Student: The target is methylglyoxal synthase from Pseudoalteromonas translucida: MDQKIQSLPAKKNIALVAHDGKKAALKLWCIKHLNALSEHTLYATGTTGHLINKTTGLDVIQLLSGPMGGDQQLGAKIAEHEIHMLVFFWDPLASQPHDPDVKALLRLAAVWNIPVACNEVSADMLLSSPLMNVELERTLPDYEKYLATRQIDI

The starting minibinder is: GEEIKKLVLKEIEKIVKKYLPDYNIGHVDEDYDENLGELLRISIVYKESGPLPKDYSDDVIRKISKEAYKVDDKYGKYAVIYSIRSKDDQ

Predicted starting complex, target first:
């Protein structure tokens, strides 16, 4: 797959996602980092977004559940370069029917080369990074170039 | 009770019509969340059959969320959680 370079902006669109059993931990993490998070644009799924807004006052854009669910909207936003960082506190010990698909989201984050944290320690390190609030280059797959060259060969 | 539910739904409908005029409120389900307490789960349904148009922006969603949070604060009974659905998903 051909690759291209694109910048992540200094002010990032951050998706905040948690399985039901990890929502309290994500809430506490947001309280701990309220000032740092306020410098970015925050997205979250339904009840998670409401919980964060109620407890912290942070302005959180609710990912709307569509016909394919909230994690499908999140996946599309990652692929369309609208989400620049994923904080996804998934529960390795249990999951509920409504919980986002771990493998699907993590695969998309890897394909589209965005920073991801799946636990408090990793998320702390990402927010504390000198790279967090600066423009940062990333390598992306170049599907447009790939499709164009395939059409020419055919 | 039911009277507060009606008032909340009326205000949410006004917000939806303001920002998503081609959508209507569909199903309304009561639920409970350990952290938020009582929930109203509201579907917002596109008025025509077929696939959903992509006619909303992040700015529109942010405005809806902000106004909906104010309704929750005003009545104090429910946290409103909404989803966008096509008629075919009813």
């Amino acid at each position: 797959m051909d690759q291209k370079i694109q910048s992540l902006p200094a002010k990032k669109n951050i998706a905040l996602v948690a399985h039901d059993g990890k929502k309290a931990a994500l809430k506490l993490w947001c309280i701990k980092h309220l000032n740092a998070l306020s410098e970015h644009t925050l997205y979250a799924t339904g009840t998670t977004g409401h919980l964060i807004n109620k407890t912290t006052g942070l302005d959180v854009i609710q990912l709307l559940s569509g016909p394919m669910g909230g994690d499908q909207q999140l996946g599309a936003k990652i692929a369309e370069h609208e989400i620049h960082m994923l904080v996804f506190f998934w529960d390795p010990l249990a999951s509920q029917p409504h919980d986002p698909d771990v493998k699907a989201l993590l695969r998309l984050a890897a394909v589209w080369n965005i920073p991801v944290a799946c636990n408090e320690v990793s998320a702390d390190m990402l927010l504390s990074s000198p790279l967090m609030n600066v423009e940062l280059e990333r390598t992306l797959p170049d599907y447009e170039k790939y499709l164009a060259t395939r059409q020419i060969d055919i | 009770g039911e009277e507060i539910k009606k008032l909340v739904l009326k205000e949410i409908e006004k917000i939806v019509k303001k920002y998503l005029p081609d959508y209507n409120i569909g199903h309304v389900d009561e639920d409970y969340d350990e952290n938020l307490g009582e929930l109203l789960r509201i579907s917002i349904v596109y008025k025509e059959s077929g696939p959903l148009p992509k006619d909303y922006s992040d700015d529109v969603i942010r405005k809806i969320s902000k106004e909906a949070y104010k309704v929750d604060d005003k009545y104090g009974k429910y946290a409103v959680i909404y989803s966008i659905r096509s008629k075919d998903d009813q």

All structures and binding outcomes here are computed predictions, not measurements.

What does N35E+D58F+Y69R+Y82V do in the first round?

Tutor: Predicted affinity is lower, so the starting design remains the baseline, the best so far. Originally, binder Asp58 hydrogen-bonds to target Tyr43 and forms a salt bridge with target Lys77. Phenylalanine cannot replace those bonds, but the variant has no reliable placement on the target, and no single substitution can be blamed.

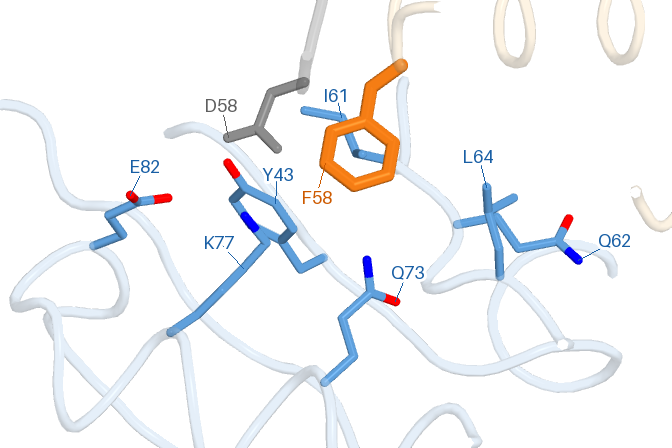
D58F near target Tyr43 and Lys77, with the old side chain gray, the new one orange and target residues blue. Dashes in these pictures mark polar contacts in a single prediction; only those that persist from model to model count as bonds in the text.

Student: What about R41L?

Tutor: It brings a predicted loss and is dropped. Arg41, on the binder's second strand, only grazes target Thr47, and the leucine variant cannot be placed with confidence. So faint a contact does not explain the result.

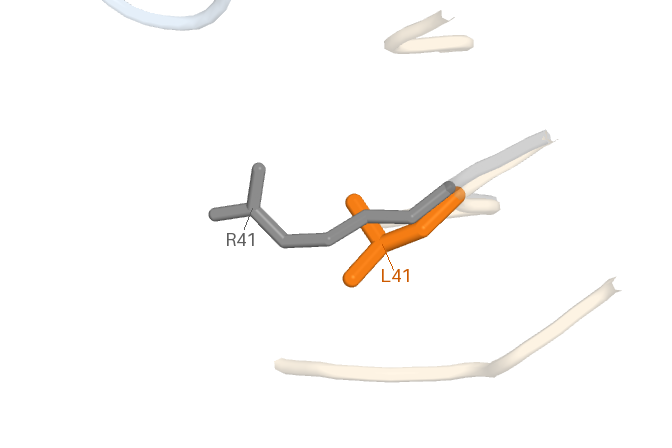
R41L, with the old binder overlaid on the new pose and no target residue near enough to draw.

Student: And D72E?

Tutor: Predicted affinity is slightly higher, making this the baseline. From the binder's second helix, both aspartate and glutamate hydrogen-bond to target His50 and rest against it. The extra methylene may let the same acidic group reach the histidine more comfortably.

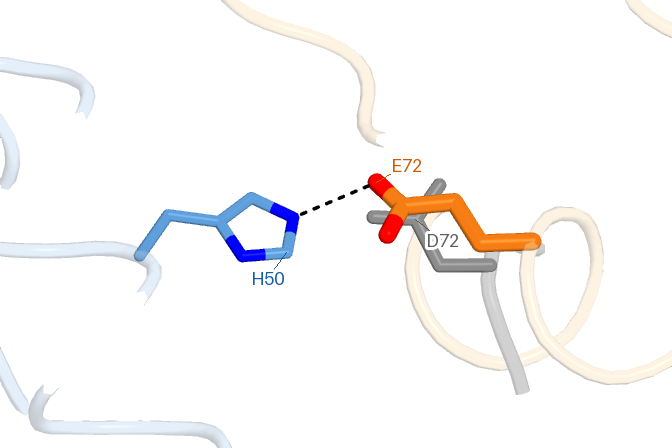
D72E beside target His50.

Student: How does Y69H fare?

Tutor: Predicted affinity is about the same, so Tyr69 stays. On the second helix, either ring lies against target His50 and Asn53, and histidine adds a hydrogen bond to Asn53. Elsewhere, binder Lys66 loses its salt bridge with target Asp59, so the changes may cancel.

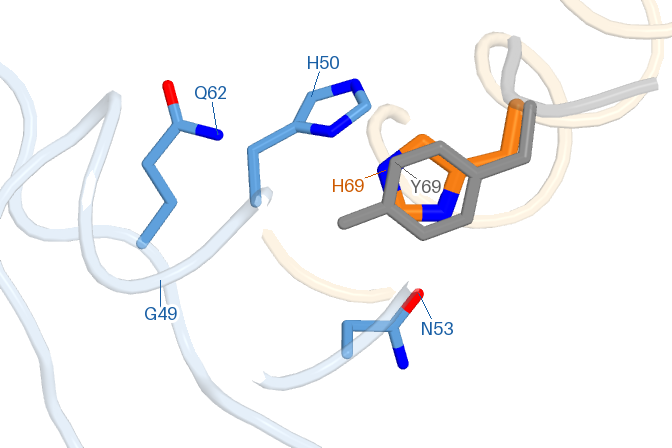
Y69H beside target His50, Asn53 and Gln62.

Student: What comes of A79N+S83G?

Tutor: There is little predicted change, and neither is kept. On the binder's third strand, Asn79 touches target His50 as alanine does, while Gly83 gives up most contact with target Ser65. New hydrogen bonds from the backbone of binder Tyr82 to that serine may compensate.

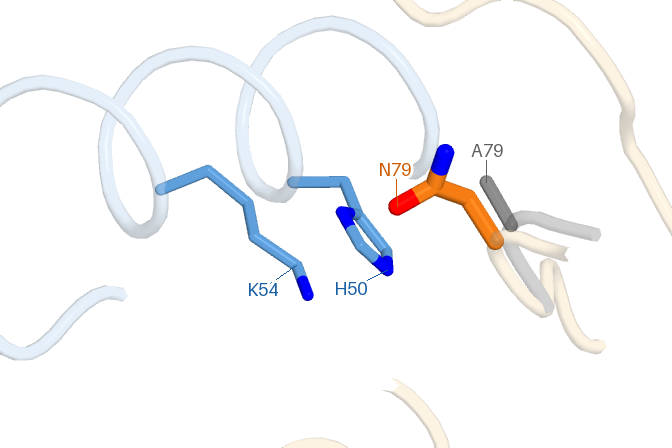
A79N near target His50 and Lys54.

Student: What happens with I61R?

Tutor: Predicted affinity is lower, and the baseline stands. Binder Ile61, on the second helix, sits against target Leu64, whereas arginine only skims target Ile61 and Gln62. Binder Asp58 also loses its hold on target Tyr43. A long, charged side chain probably suits this hydrophobic spot poorly.

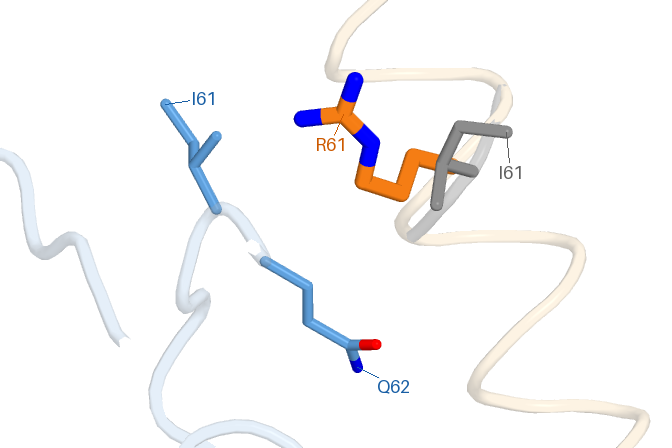
I61R near target Ile61 and Gln62, with the old binder overlaid on the new pose.

Student: And N35W+R62Q?

Tutor: The pair gives a predicted loss and is set aside. In a binder loop, Trp35 trades contact with target Leu51 for Lys23, Ala24 and a hydrogen bond to the Asp20 backbone. On the second helix, Gln62 still touches target Ile61 but lacks arginine's salt bridge to target Asp59. The bridge from binder Asp58 to target Lys77 also goes. Lost charge pairing may matter, though neither substitution is isolated.

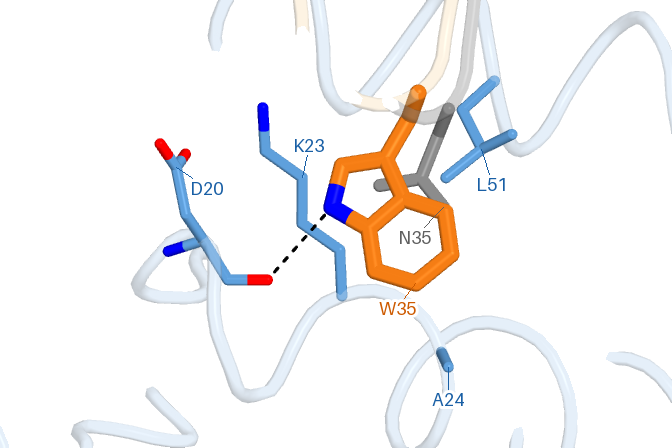
N35W among target Asp20, Lys23, Ala24 and Leu51.

Student: What does R62H do?

Tutor: It leaves predicted affinity essentially unchanged, and Arg62 is retained. Histidine contacts target Asp59 and Ile61 without the salt bridge. That suggests the bridge is dispensable here, although new contacts, such as binder Leu52 against target Pro67, may mask a cost.

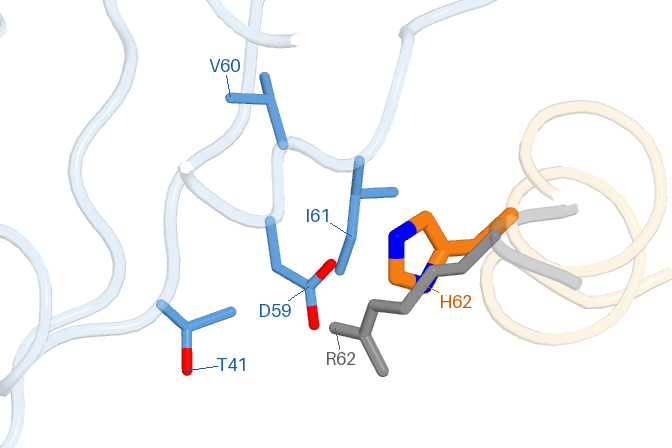
R62H beside target Asp59 and Ile61.

Student: How about N35E+D89W?

Tutor: This is a predicted gain, and both enter the baseline. Binder Glu35 keeps asparagine's contact with target Leu51, adds Ala24 and forms a salt bridge with Lys27. In the binder's tail, Trp89 covers target Gly66 as well as the Pro67 that aspartate touches. Either the charge pair or the broader ring surface could help.

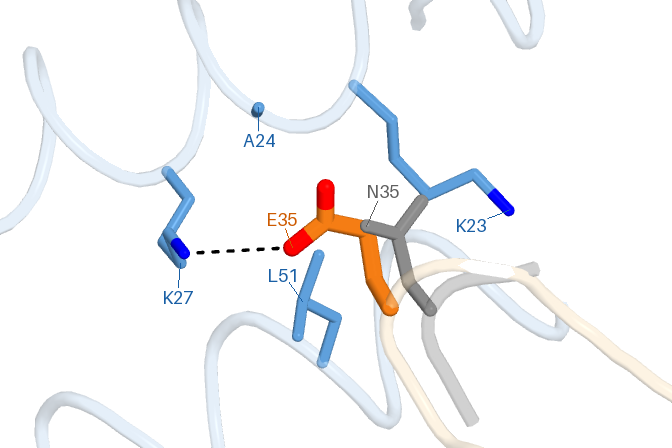
N35E among target Ala24, Lys27 and Leu51.

Student: What follows from E35N+D58E+S65T+W89D?

Tutor: Predicted affinity holds roughly level, so the baseline is unchanged. Binder Asn35 loses the bridge to target Lys27, and Asp89 has no lasting contact. Binder Glu58 still hydrogen-bonds to target Tyr43 but lacks the Lys77 bridge, while Thr65, like serine, only brushes target Gln62. Undoing the previous round thus has no evident cost, perhaps because D58E or S65T compensates.

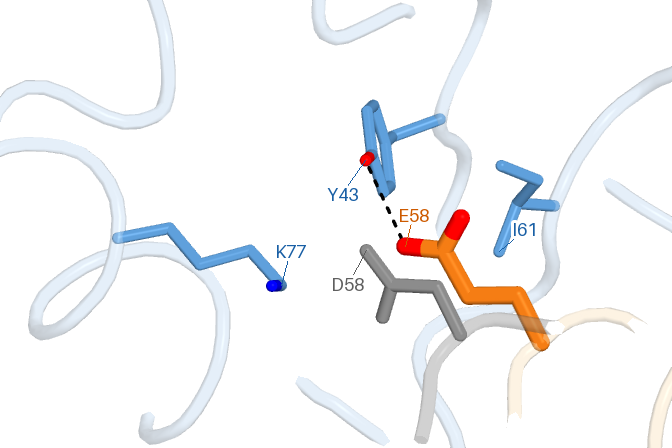
D58E near target Tyr43, Ile61 and Lys77.

Student: And E34K+S65T+R85E+W89D?

Tutor: Predicted affinity is higher, and all four are carried forward. Binder loop position 34 has no stable contact either way. Thr65, on the second helix, now grazes target Asn53 as well as Gln62; Glu85, on the third strand, skims target Gly66 as arginine does; and Asp89 retains only target Pro67. Binder Tyr69 gains a hydrogen bond to target Asn53, while binder Asp58 loses its bridge to target Lys77. These contacts do not clearly explain the gain.

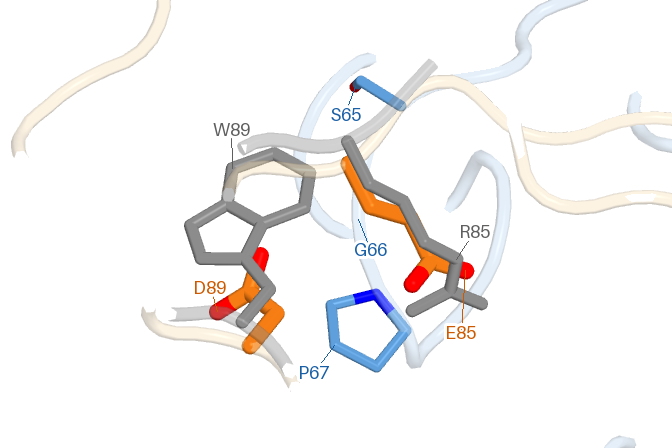
W89D+R85E near target Ser65, Gly66 and Pro67.

Student: What is the result of R62Q+Y69F?

Tutor: A predicted loss, so neither is adopted. Binder Gln62 again lets go of target Asp59. Phe69 keeps the ring contacts with target His50 and Asn53 but, lacking tyrosine's hydroxyl, loses the hydrogen bonds to target Asn53 and Gln62. The backbone bond between binder Ile84 and target Leu64 also disappears. These polar losses plausibly add up.

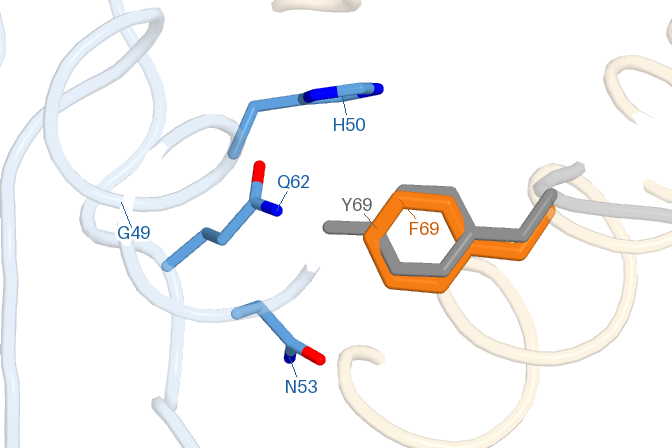
Y69F beside target His50, Asn53 and Gln62.

Student: How does E35I+L36N+R62E+A79S turn out?

Tutor: Predicted affinity is far lower, and the baseline stays. No dependable bound arrangement emerges, so only the old contacts offer clues. Binder Ile35 cannot pair with target Lys27, and Glu62 could repel target Asp59. On the second strand, polar asparagine replaces a leucine nestled against target Thr47, His50 and Leu51. Binder Ala79 has only marginal contact with target His50 to lose. Their separate effects are unknown.

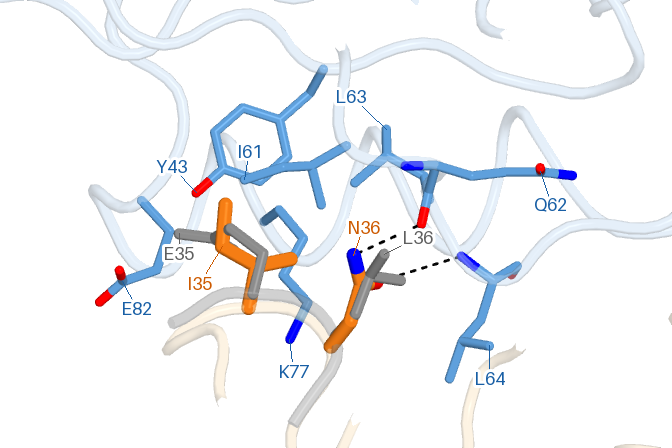
E35I+L36N with target Tyr43, Leu64 and Lys77, the old binder overlaid on the new pose.

Student: What about D58F+Y69F+Y82I+E85R?

Tutor: The predicted loss is large, and the set is discarded. Both phenylalanines keep surface contact but forfeit hydrogen bonds, Phe58 to target Tyr43 and Phe69 to target Asn53 and Gln62. On the third strand, Ile82 scarcely reaches target Leu64, which tyrosine lies against. Binder Arg85 gains contact with target Gly66 and Pro67, but the bridge to target Asp59 and the backbone bond to Leu64 vanish. Several anchors probably weaken together.

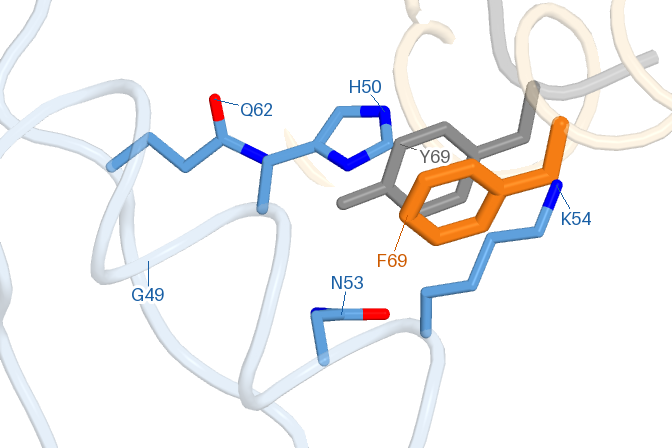
Y69F among target His50, Asn53, Lys54 and Gln62.

Student: And E72D+E85R?

Tutor: Predicted affinity is lower, leaving the baseline in place. Binder Asp72 still hydrogen-bonds to target His50 but no longer rests against it. Arg85 now touches target Pro67 and bonds to its backbone, while binder Arg62 loses target Asp59. The result fits the earlier slight preference for Glu72, though E85R may contribute.

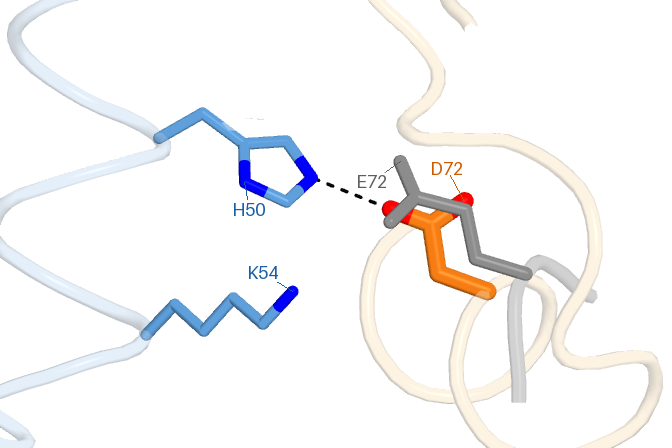
E72D near target His50 and Lys54.

Student: Which design is best overall?

Tutor: The baseline from round eleven, which differs from the start by E34K+N35E+S65T+D72E+R85E. Its predicted affinity is far higher than the starting design's, with moderate confidence in the modelled interface.

Its sequence is: GEEIKKLVLKEIEKIVKKYLPDYNIGHVDEDYDKELGELLRISIVYKESGPLPKDYSDDVIRKITKEAYKVEDKYGKYAVIYSIESKDDQ

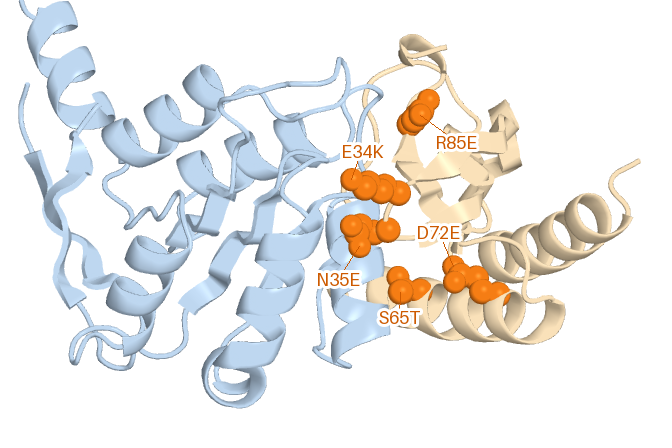
The final complex, with the target pale blue, the binder pale orange and side chains that differ from the start as orange spheres.

Student: What does this target want from a binder?

Tutor: The predictions favor two patches of nonpolar contact. Binder Leu36 and Ile81 cover target Thr47 and His50, with Leu36 also reaching Leu51. Binder Ile61, Tyr82 and Ile84 gather around target Leu64, where Ile84 adds a backbone hydrogen bond.

Around these patches, they favor matched polar groups: glutamate at binder position 72 for target His50, an acid at 58 for target Tyr43, and a ring that can hydrogen-bond, tyrosine or histidine, at 69 for target His50 and Asn53. Arginine or histidine at 62 suits target Asp59 and Ile61. Binder Glu35 pairs with target Lys27, although it, like Lys34, Thr65 and Glu85, is supported only in combination.

The predictions argue against arginine at binder position 61 and leucine at 41. Less certainly, because the substitutions come in groups, they disfavor phenylalanine at 58 or 69, glutamine or glutamate at 62, asparagine at 36, and smaller branched side chains at 82.